# Nanobody positions against a Bacteroidales nucleotidyltransferase

The target is a nucleotidyltransferase from Bacteroidales; the sequence shown may be one domain of it.

Target sequence: MKNSIIRILKNYFSTQPIQRAWLFGSVSRGEDGPNSDVDILVEFAPNGQVSLFKHASMMTDLENILKRSVDLVSTGSHIFPWVKENIDNEKILIYERETTR

The binder is a nanobody, numbered sequentially along the chain shown.

Starting design: QVQLQESGGGLVQAGGSLRLSCAASGRRLSRLAIGWFRQAPGKEREFVATVNWSSGKTVYADFVKGRFTLSRDNAKNMVYLQMNSLKPEDTAVYYCGARSILIDSNSPEAYLYWGQGTQVTVSS

Predicted structure:
């Protein structure tokens, strides 16, 4: 289940202005059920100029693809310090954009 | 996906009251803070109040000064803004917005979902 989610996410993010992406929350801990949300932390690409509209559309896209609720949080957001610490302790890198020469 | 729809705006005399409603639909409301913003002509969208859906904790902008009360009805998926002692400077389009509860900001850019807005006009 987790591996199929990761494969789907890698494929989606490869077409989006994303530099890195991580899973966190119940899916990253292996505690998820069939109705659990998919919690994703993303670092937008530096040249991507991602708008609020683009951010929201990506969440909608992912929910349609995964058929599960998705929380997509940016590394550039003002995340509560204790939340950021918890995310940093459990997050799993699932996508990193390849550097071209 | 979250959808928000405002209602309850209208014309009211100074000193009067209005109750705005925001109907929320979608999954994961428990992961959201849902709140109100307002925008007067020629001004930027300004934070009014927000409530963490799960905990019920509310945050108000300083200008509210106890005149507005935010509440929620979990059974009906509704958020209410009770506005009392209204002043002409409260005239604006009021928007319902939603953000992740993980975000520590009530700036408009932290809110990813928005309703269409409802006009509140306070006459002298």

Nothing here was measured in a laboratory: the structures are computed, and each effect is called from how a structure prediction model scores the interface.

## CDR3 positions 100 and 102

The first candidate carries S100L and L102Y, both in CDR3. It outperforms the starting design in silico, so both mutations enter the parent sequence. The model does not place the starting design reliably, which leaves no trustworthy "before" contacts for S100 or L102. In the new model, L100 lies lightly against the target's M59, D71, L72 and V73. Y102 makes much fuller contact, resting against the target's F24, D71, V73 and V83, with a hydrogen bond to D71 and a backbone-to-backbone hydrogen bond with F80. A plausible reading is that tyrosine suits a site that is greasy but has an acid at its edge, since it offers both an aromatic ring and a hydroxyl. The two mutations arrive together, so their shares cannot be separated.

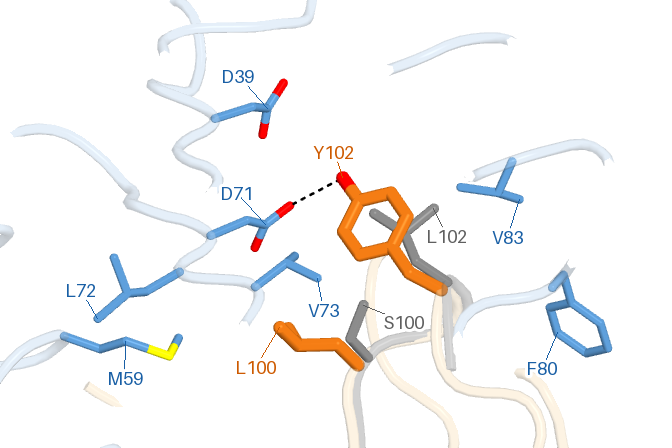
Close-up of S100L and L102Y, with the old side chains in gray, the new ones in orange and target residues including D71, V73, F80 and V83 in blue. These views use one predicted model apiece and draw its polar contacts as dashes; the discussion ignores those that don't recur across predictions.

## CDR1 arginines and CDR3 positions 104 and 105

The next candidate combines R31H in CDR1 with D104L and S105Y in CDR3. It underperforms the parent sequence by a wide margin, and none of the three is kept. In the parent, R31 sits against the target's D37 and D71 and forms salt bridges with D37, D39 and D71. D104 shares a backbone-to-backbone hydrogen bond with the target's H78 and touches F80, while S105 rests on H78. With the mutations, the model finds no dependable placement, so no replacement contacts can be read. Histidine carries much less positive charge than arginine at neutral pH, which may weaken the hold on three acids, but the trio cannot be untangled.

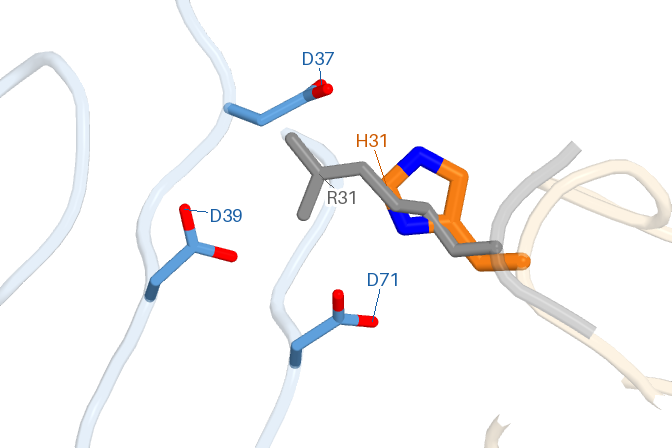
Close-up of R31H beside the target's D37, D39 and D71.

R27E, R31H and D104Y form the following candidate, which is also predicted to be far more harmful than helpful; the parent sequence stands. R27, in CDR1, only grazes the target's R68 and S69 here, whereas R31 and D104 have the fuller contacts already described. Again the model cannot settle on a placement. R31H is common to both candidates, and its loss of charge beside the acids is a reasonable suspect, though neither candidate tests it alone.

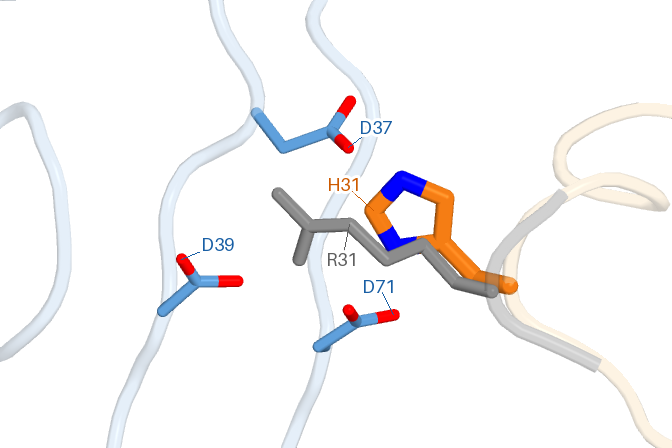
Close-up of R31H, from the candidate that also carries R27E and D104Y, beside the target's D37, D39 and D71.

## CDR3 from Y102 to L112

Another candidate brings together Y102K, S105A and L112R, all in CDR3. Its modelled interface deteriorates severely, and the parent sequence is unchanged. Before the change, Y102 fills the space beside the target's F24, V73 and V83 and bonds to D71, S105 rests on H78, and L112 lies against H55. Afterwards none of these positions has a reliable contact. Lysine could in principle answer the charge of D71, but it has no aromatic ring to offer the nonpolar neighbors. That may contribute, with the other two mutations equally open to blame.

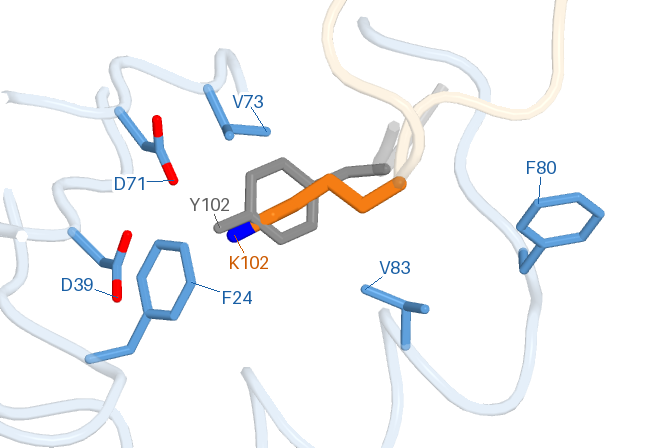
Close-up of Y102K near the target's F24, D39, D71, V73, F80 and V83.

D104N is tested alone. It is predicted to be harmful, though not drastically so, and D104 stays. Both side chains show the same listed contacts: the backbone-to-backbone hydrogen bond with the target's H78 and packing against F80. The swap removes a negative charge while keeping a similar size, but the contacts do not explain why that should cost anything.

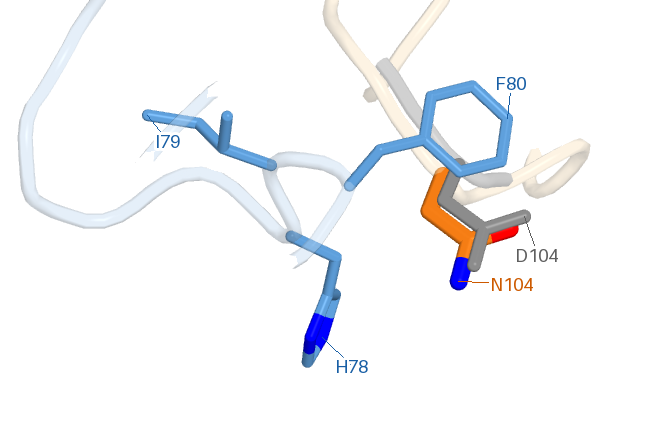
Close-up of D104N beside the target's H78, I79 and F80.

Y102E, also on its own, is expected to be a much weaker binder, and Y102 remains in the parent sequence. The tyrosine's contacts with the target's F24, D71, V73 and V83, together with its hydrogen bonds to D71 and the F80 backbone, give way to a model with no trustworthy placement. Glutamate would bring a negative charge toward D71, itself negative, and repulsion between them is a likely part of the problem. Because nothing else changes, this result does belong to position 102.

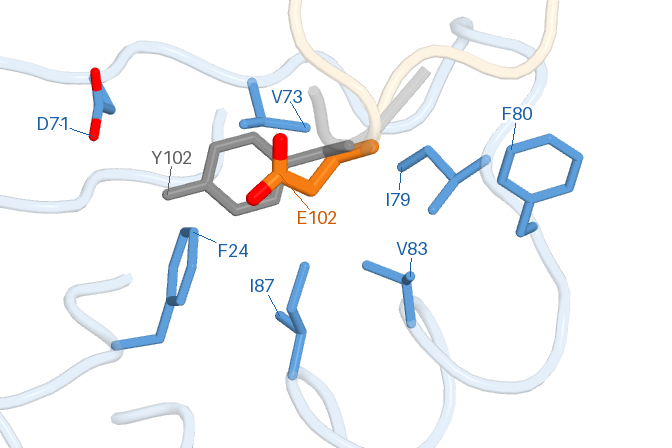
Close-up of Y102E near the target's F24, D71, V73, F80 and V83.

## CDR3 position 113 and CDR2 position 52

Y113F, a single mutation near the end of CDR3, is predicted to be strongly helpful, and F113 joins the parent sequence. The tyrosine only skims the target's A56 and M59; the phenylalanine sits firmly against both. Losing the polar hydroxyl probably suits this nonpolar pair. Contacts shift elsewhere too: L100 now rests on D71, and the binder's Q1 trades a backbone hydrogen bond to E63 for side-chain contact with E63 and a side-chain hydrogen bond to the backbone of V70. R28 loses its contact with S69.

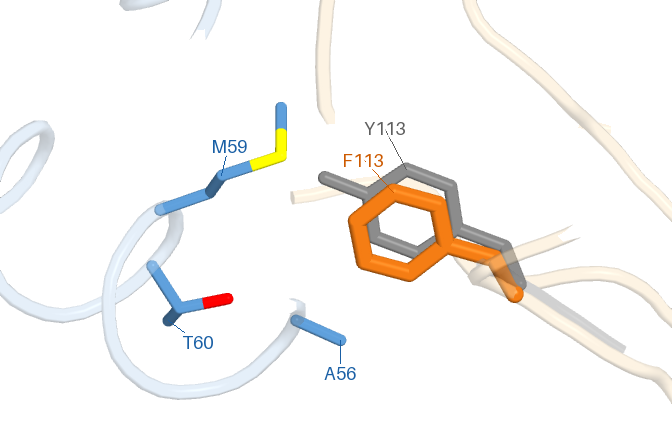
Close-up of Y113F beside the target's A56, M59 and T60.

N52H changes a CDR2 residue. Predicted affinity falls, and N52 is retained. Neither asparagine nor histidine holds a lasting contact with the target, so position 52 itself offers no explanation. The only recorded shift is at Q1, which regains its backbone hydrogen bond to E63 and loses the side-chain one to the backbone of V70.

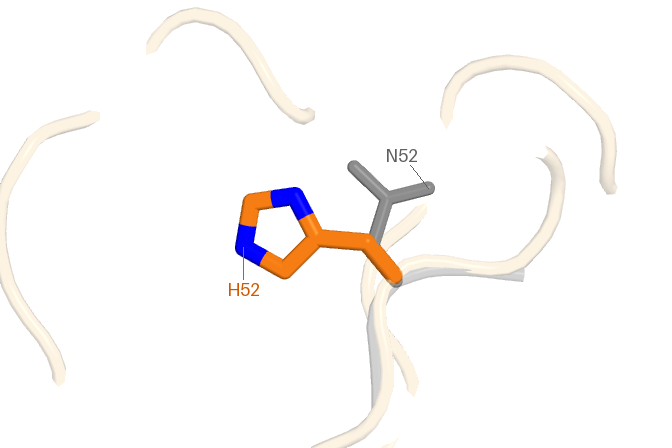
Close-up of N52H, where no target residue is close enough to be drawn.

## CDR1 positions 27 and 31, with CDR3 alongside

R31G, Y111W and F113Y come as a group, the last of them restoring the earlier tyrosine. The group underperforms heavily in silico, and the parent sequence keeps R31, Y111 and F113. R31 bridges the target's D37, D39 and D71, Y111 touches L52 only lightly, and F113 rests on A56 and M59. None of these contacts can be read in the new model, which lacks a confident placement. Glycine has no side chain with which to answer the three acids, a plausible source of loss that is nonetheless mixed with two other changes.

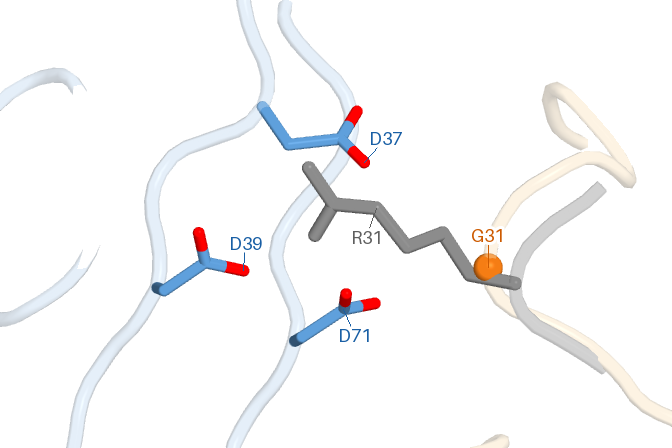
Close-up of R31G beside the target's D37, D39 and D71.

R27L, made alone, sends the predicted affinity down sharply, so R27 stays. The arginine lies loosely by the target's E63 and S69; the leucine lies just as loosely by M59 and E63. Q1 also loses both its packing on E63 and its hydrogen bond to the backbone of V70. Giving up a positive charge near the acidic E63 may matter, but such slight contacts do not fully account for so large a drop.

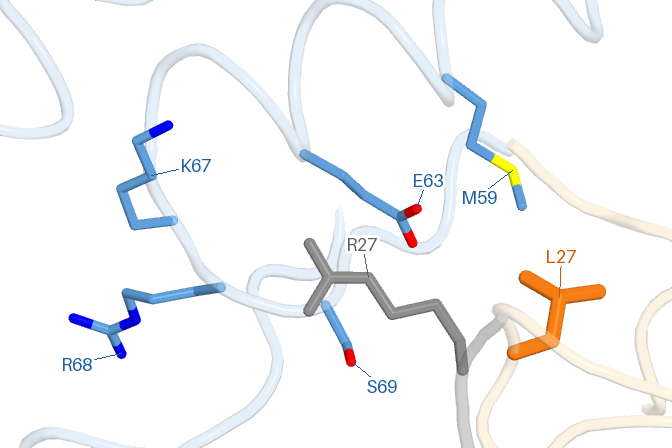
Close-up of R27L near the target's M59, E63, K67, R68 and S69.

Y102F, I103T and D104L change three neighboring CDR3 residues at once. This candidate is expected to be a far weaker binder, and all three mutations are dropped. In the parent, Y102 now hydrogen-bonds to both D39 and D71 of the target, alongside its ring contacts and its backbone bond with F80. I103 lightly meets V73 and the S77–F80 stretch, and D104 keeps its backbone bond with H78. The variant has no dependable pose. Phenylalanine cannot make the tyrosine hydroxyl's hydrogen bonds, but the other two mutations prevent a clean verdict.

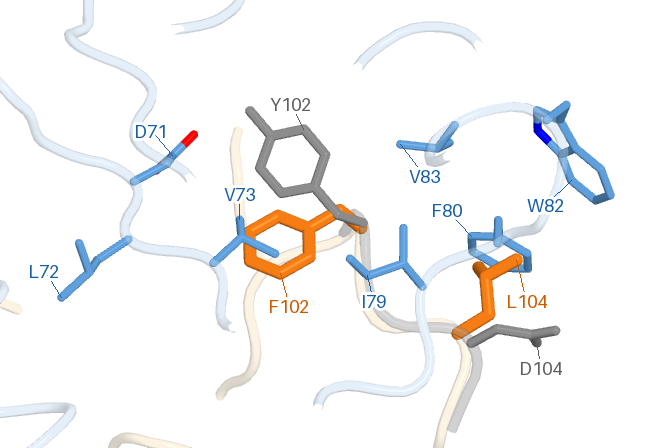
Close-up of Y102F and D104L, laid onto the earlier design's pose, near the target's D71, L72, V73, F80 and V83.

## CDR3 position 112 and CDR1 position 31

L112I is a small change on paper, but the modelled interface deteriorates greatly and L112 is kept. Leucine rests on the target's L52 and H55; isoleucine keeps H55 and loses L52. The two side chains are equally greasy and equal in size, so their different branching is the likely issue. L100 also loses M59, and Y102 loses its hydrogen bond to D39.

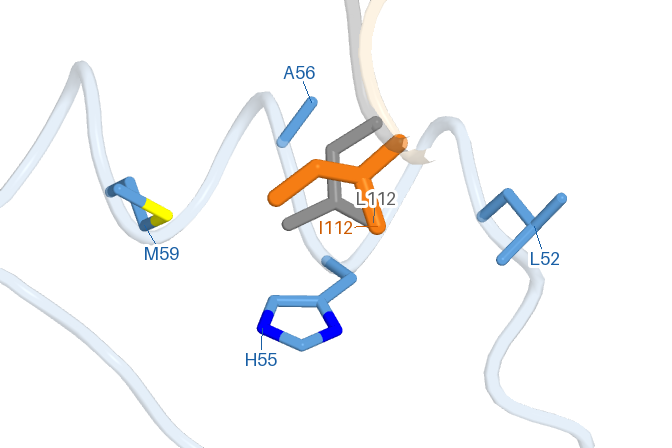
Close-up of L112I beside the target's L52, H55, A56 and M59.

R31K preserves the positive charge in CDR1. It is nevertheless predicted to be harmful, to a moderate degree, and R31 remains. Lysine reproduces every listed contact: packing on the target's D37 and D71, and salt bridges with D37, D39 and D71. The contacts therefore do not show what arginine does better.

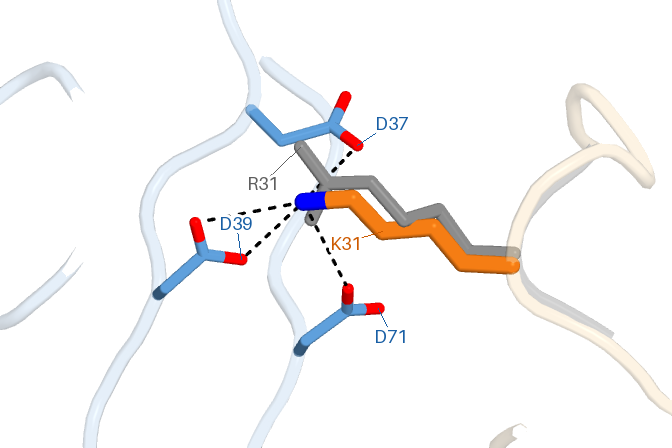
Close-up of R31K beside the target's D37, D39 and D71.

## Around H78 and F80: positions 33, 99, 102 and 104

A33F in CDR1 is combined with R99K and D104S in CDR3. The candidate outperforms the parent sequence in silico, and all three mutations are carried forward. A33 had no lasting target contact, while F33 rests on the target's F80. Position 99 has none before or after. S104 keeps the backbone bond with H78 and the contact with F80, and its side chain adds a hydrogen bond to the backbone of H78. One aromatic ring meeting another at F80 is a plausible gain, but the credit cannot be divided among the three.

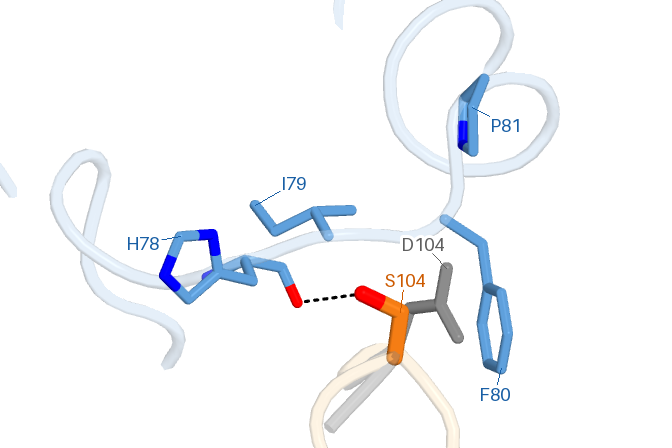
Close-up of D104S beside the target's H78, I79, F80 and P81.

F33L and Y102F are tried together. The predicted affinity falls steeply, so F33 and Y102 both stay. L33 no longer reaches the target's F80. F102 keeps the contacts with F24, D71, V73 and V83 and the backbone bond with F80, but the side-chain hydrogen bonds to D39 and D71 disappear, as expected without a hydroxyl. L112 also loses L52. Either mutation could be responsible.

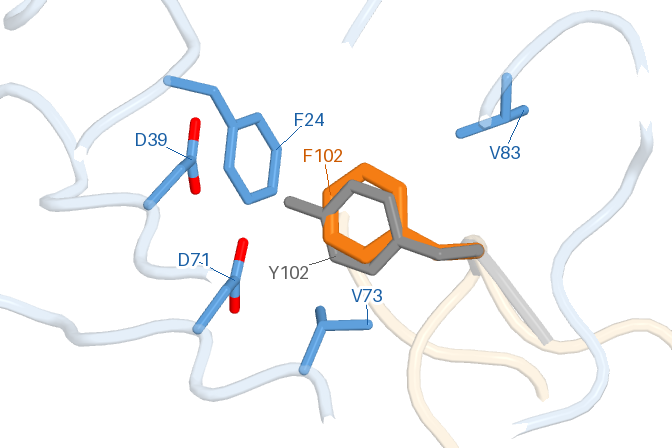
Close-up of Y102F near the target's F24, D39, D71, V73 and V83.

S104V stands alone and is predicted to be harmful, though not severely; S104 is retained. Valine keeps the backbone bond with the target's H78 and spreads over H78, I79 and F80. It cannot replace the serine side chain's hydrogen bond to the H78 backbone, which may explain the loss. Meanwhile F33 comes away from F80 and S105 from H78.

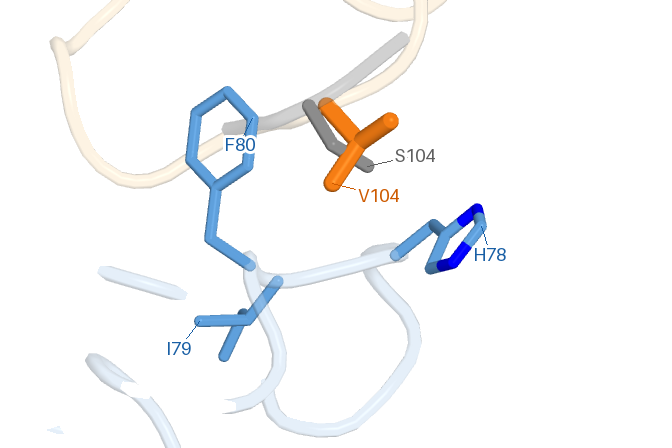
Close-up of S104V beside the target's H78, I79 and F80.

## CDR3 position 112 and the acidic cluster

L112R, now isolated, is expected to be a much weaker binder, and L112 holds its place. Arginine stays against the target's H55 and gains hydrogen bonds to H55 and to the backbone of L72, yet contact with L52 is lost. R27 also gives up a salt bridge with D71, and L100 gives up M59. A charged side chain probably fits poorly where leucine met a greasy neighbor, and the new hydrogen bonds do not make up for it in the prediction.

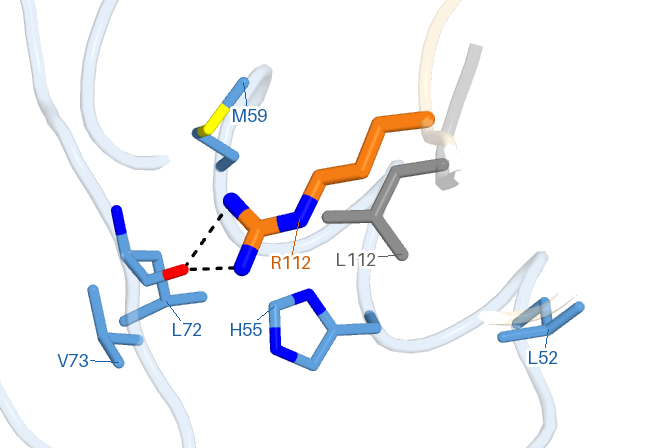
Close-up of L112R beside the target's L52, H55, M59, L72 and V73.

R31D, Y102F and L112G change three contact residues together. The result is a drastic predicted loss, and the parent sequence is untouched. R31's salt bridges, Y102's ring contacts and hydrogen bonds, and L112's hold on L52 and H55 all vanish from a model without a reliable pose. Aspartate would set a negative charge among the target's D37, D39 and D71, where repulsion is likely, although the other changes may also weigh heavily.

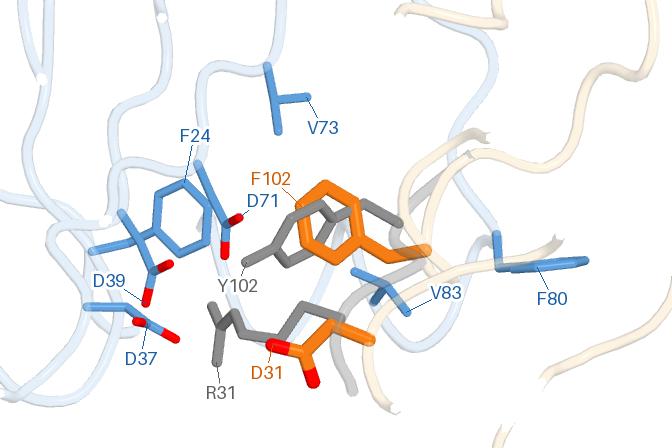
Close-up of R31D and Y102F near the target's F24, D37, D39, D71, V73 and V83.

R31T and Y102W are paired. In silico the candidate falls far below the parent sequence, and neither mutation is kept. T31 still hydrogen-bonds to the target's D37 and D71, but being uncharged it cannot form salt bridges. W102 retains the ring's surroundings and the F80 backbone bond, and adds contact with D39, while losing the hydrogen bonds to D39 and D71. F33 also leaves F80. The missing charge at 31 is a likely contributor, but the pair leaves its share unknown.

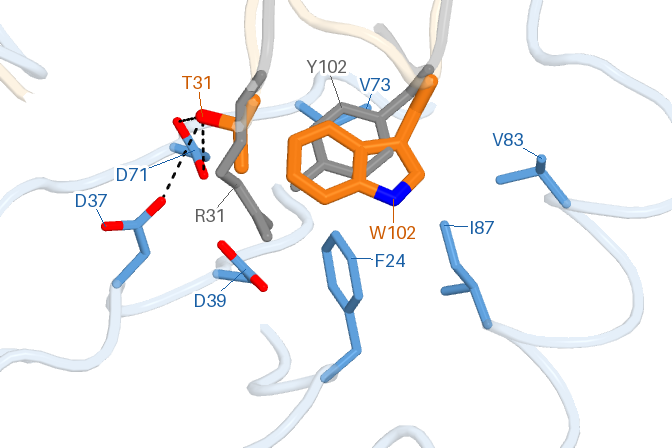
Close-up of R31T and Y102W near the target's F24, D37, D39, D71, V73 and V83.

## The assembled interface

The best design overall is the parent sequence that emerged with A33F, R99K and D104S. It also carries S100L, L102Y and Y113F, and is predicted to be far better than the starting design, with a confidently modelled interface.

Final design: QVQLQESGGGLVQAGGSLRLSCAASGRRLSRLFIGWFRQAPGKEREFVATVNWSSGKTVYADFVKGRFTLSRDNAKNMVYLQMNSLKPEDTAVYYCGAKLIYISSNSPEAYLFWGQGTQVTVSS

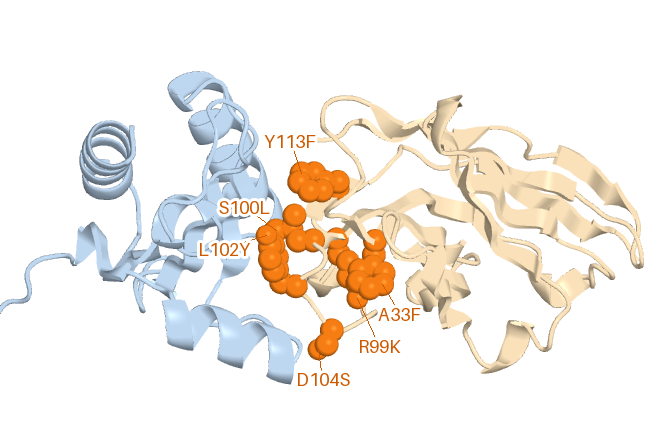
The whole final complex, with the target in pale blue, the binder in pale orange and the side chains that differ from the start as orange spheres.

## What this target wants from a binder

The predictions favor positive charge from CDR1 facing the target's acids. R31 meets D37, D39 and D71, with R27 and R28 bridging D71 and D37 in the final model. Arginine is preferred to lysine at 31 and to leucine at 27, each tested singly. Histidine, glycine, aspartate and threonine at 31 appear only in losing combinations, so their individual costs are unknown. R28 was never varied.

At 102, the favored side chain is an aromatic ring with a hydroxyl: the ring sits among F24, V73 and V83, and the hydroxyl suits the nearby D39 and D71. Glutamate is clearly disfavored. Lysine, phenylalanine and tryptophan also lose, but always in company.

The patch formed by L52, H55, A56 and M59 favors nonpolar side chains of a particular shape. Leucine at 112 is preferred to both isoleucine and arginine, and phenylalanine at 113 to tyrosine. L100 adds contact with M59, though its own contribution was never isolated.

Near H78 and F80, a small polar residue at 104 looks best. Serine is preferred to valine, but it replaced aspartate only alongside A33F and R99K, and asparagine did worse than aspartate. F33 offers a ring to F80, with its separate value still unproven. Position 52 is a caution: histidine there is disfavored even without a lasting contact.

Above all, the predictions advise against acids at 102, against charge or altered branching at 112, and against giving up the arginines at 27 and 31.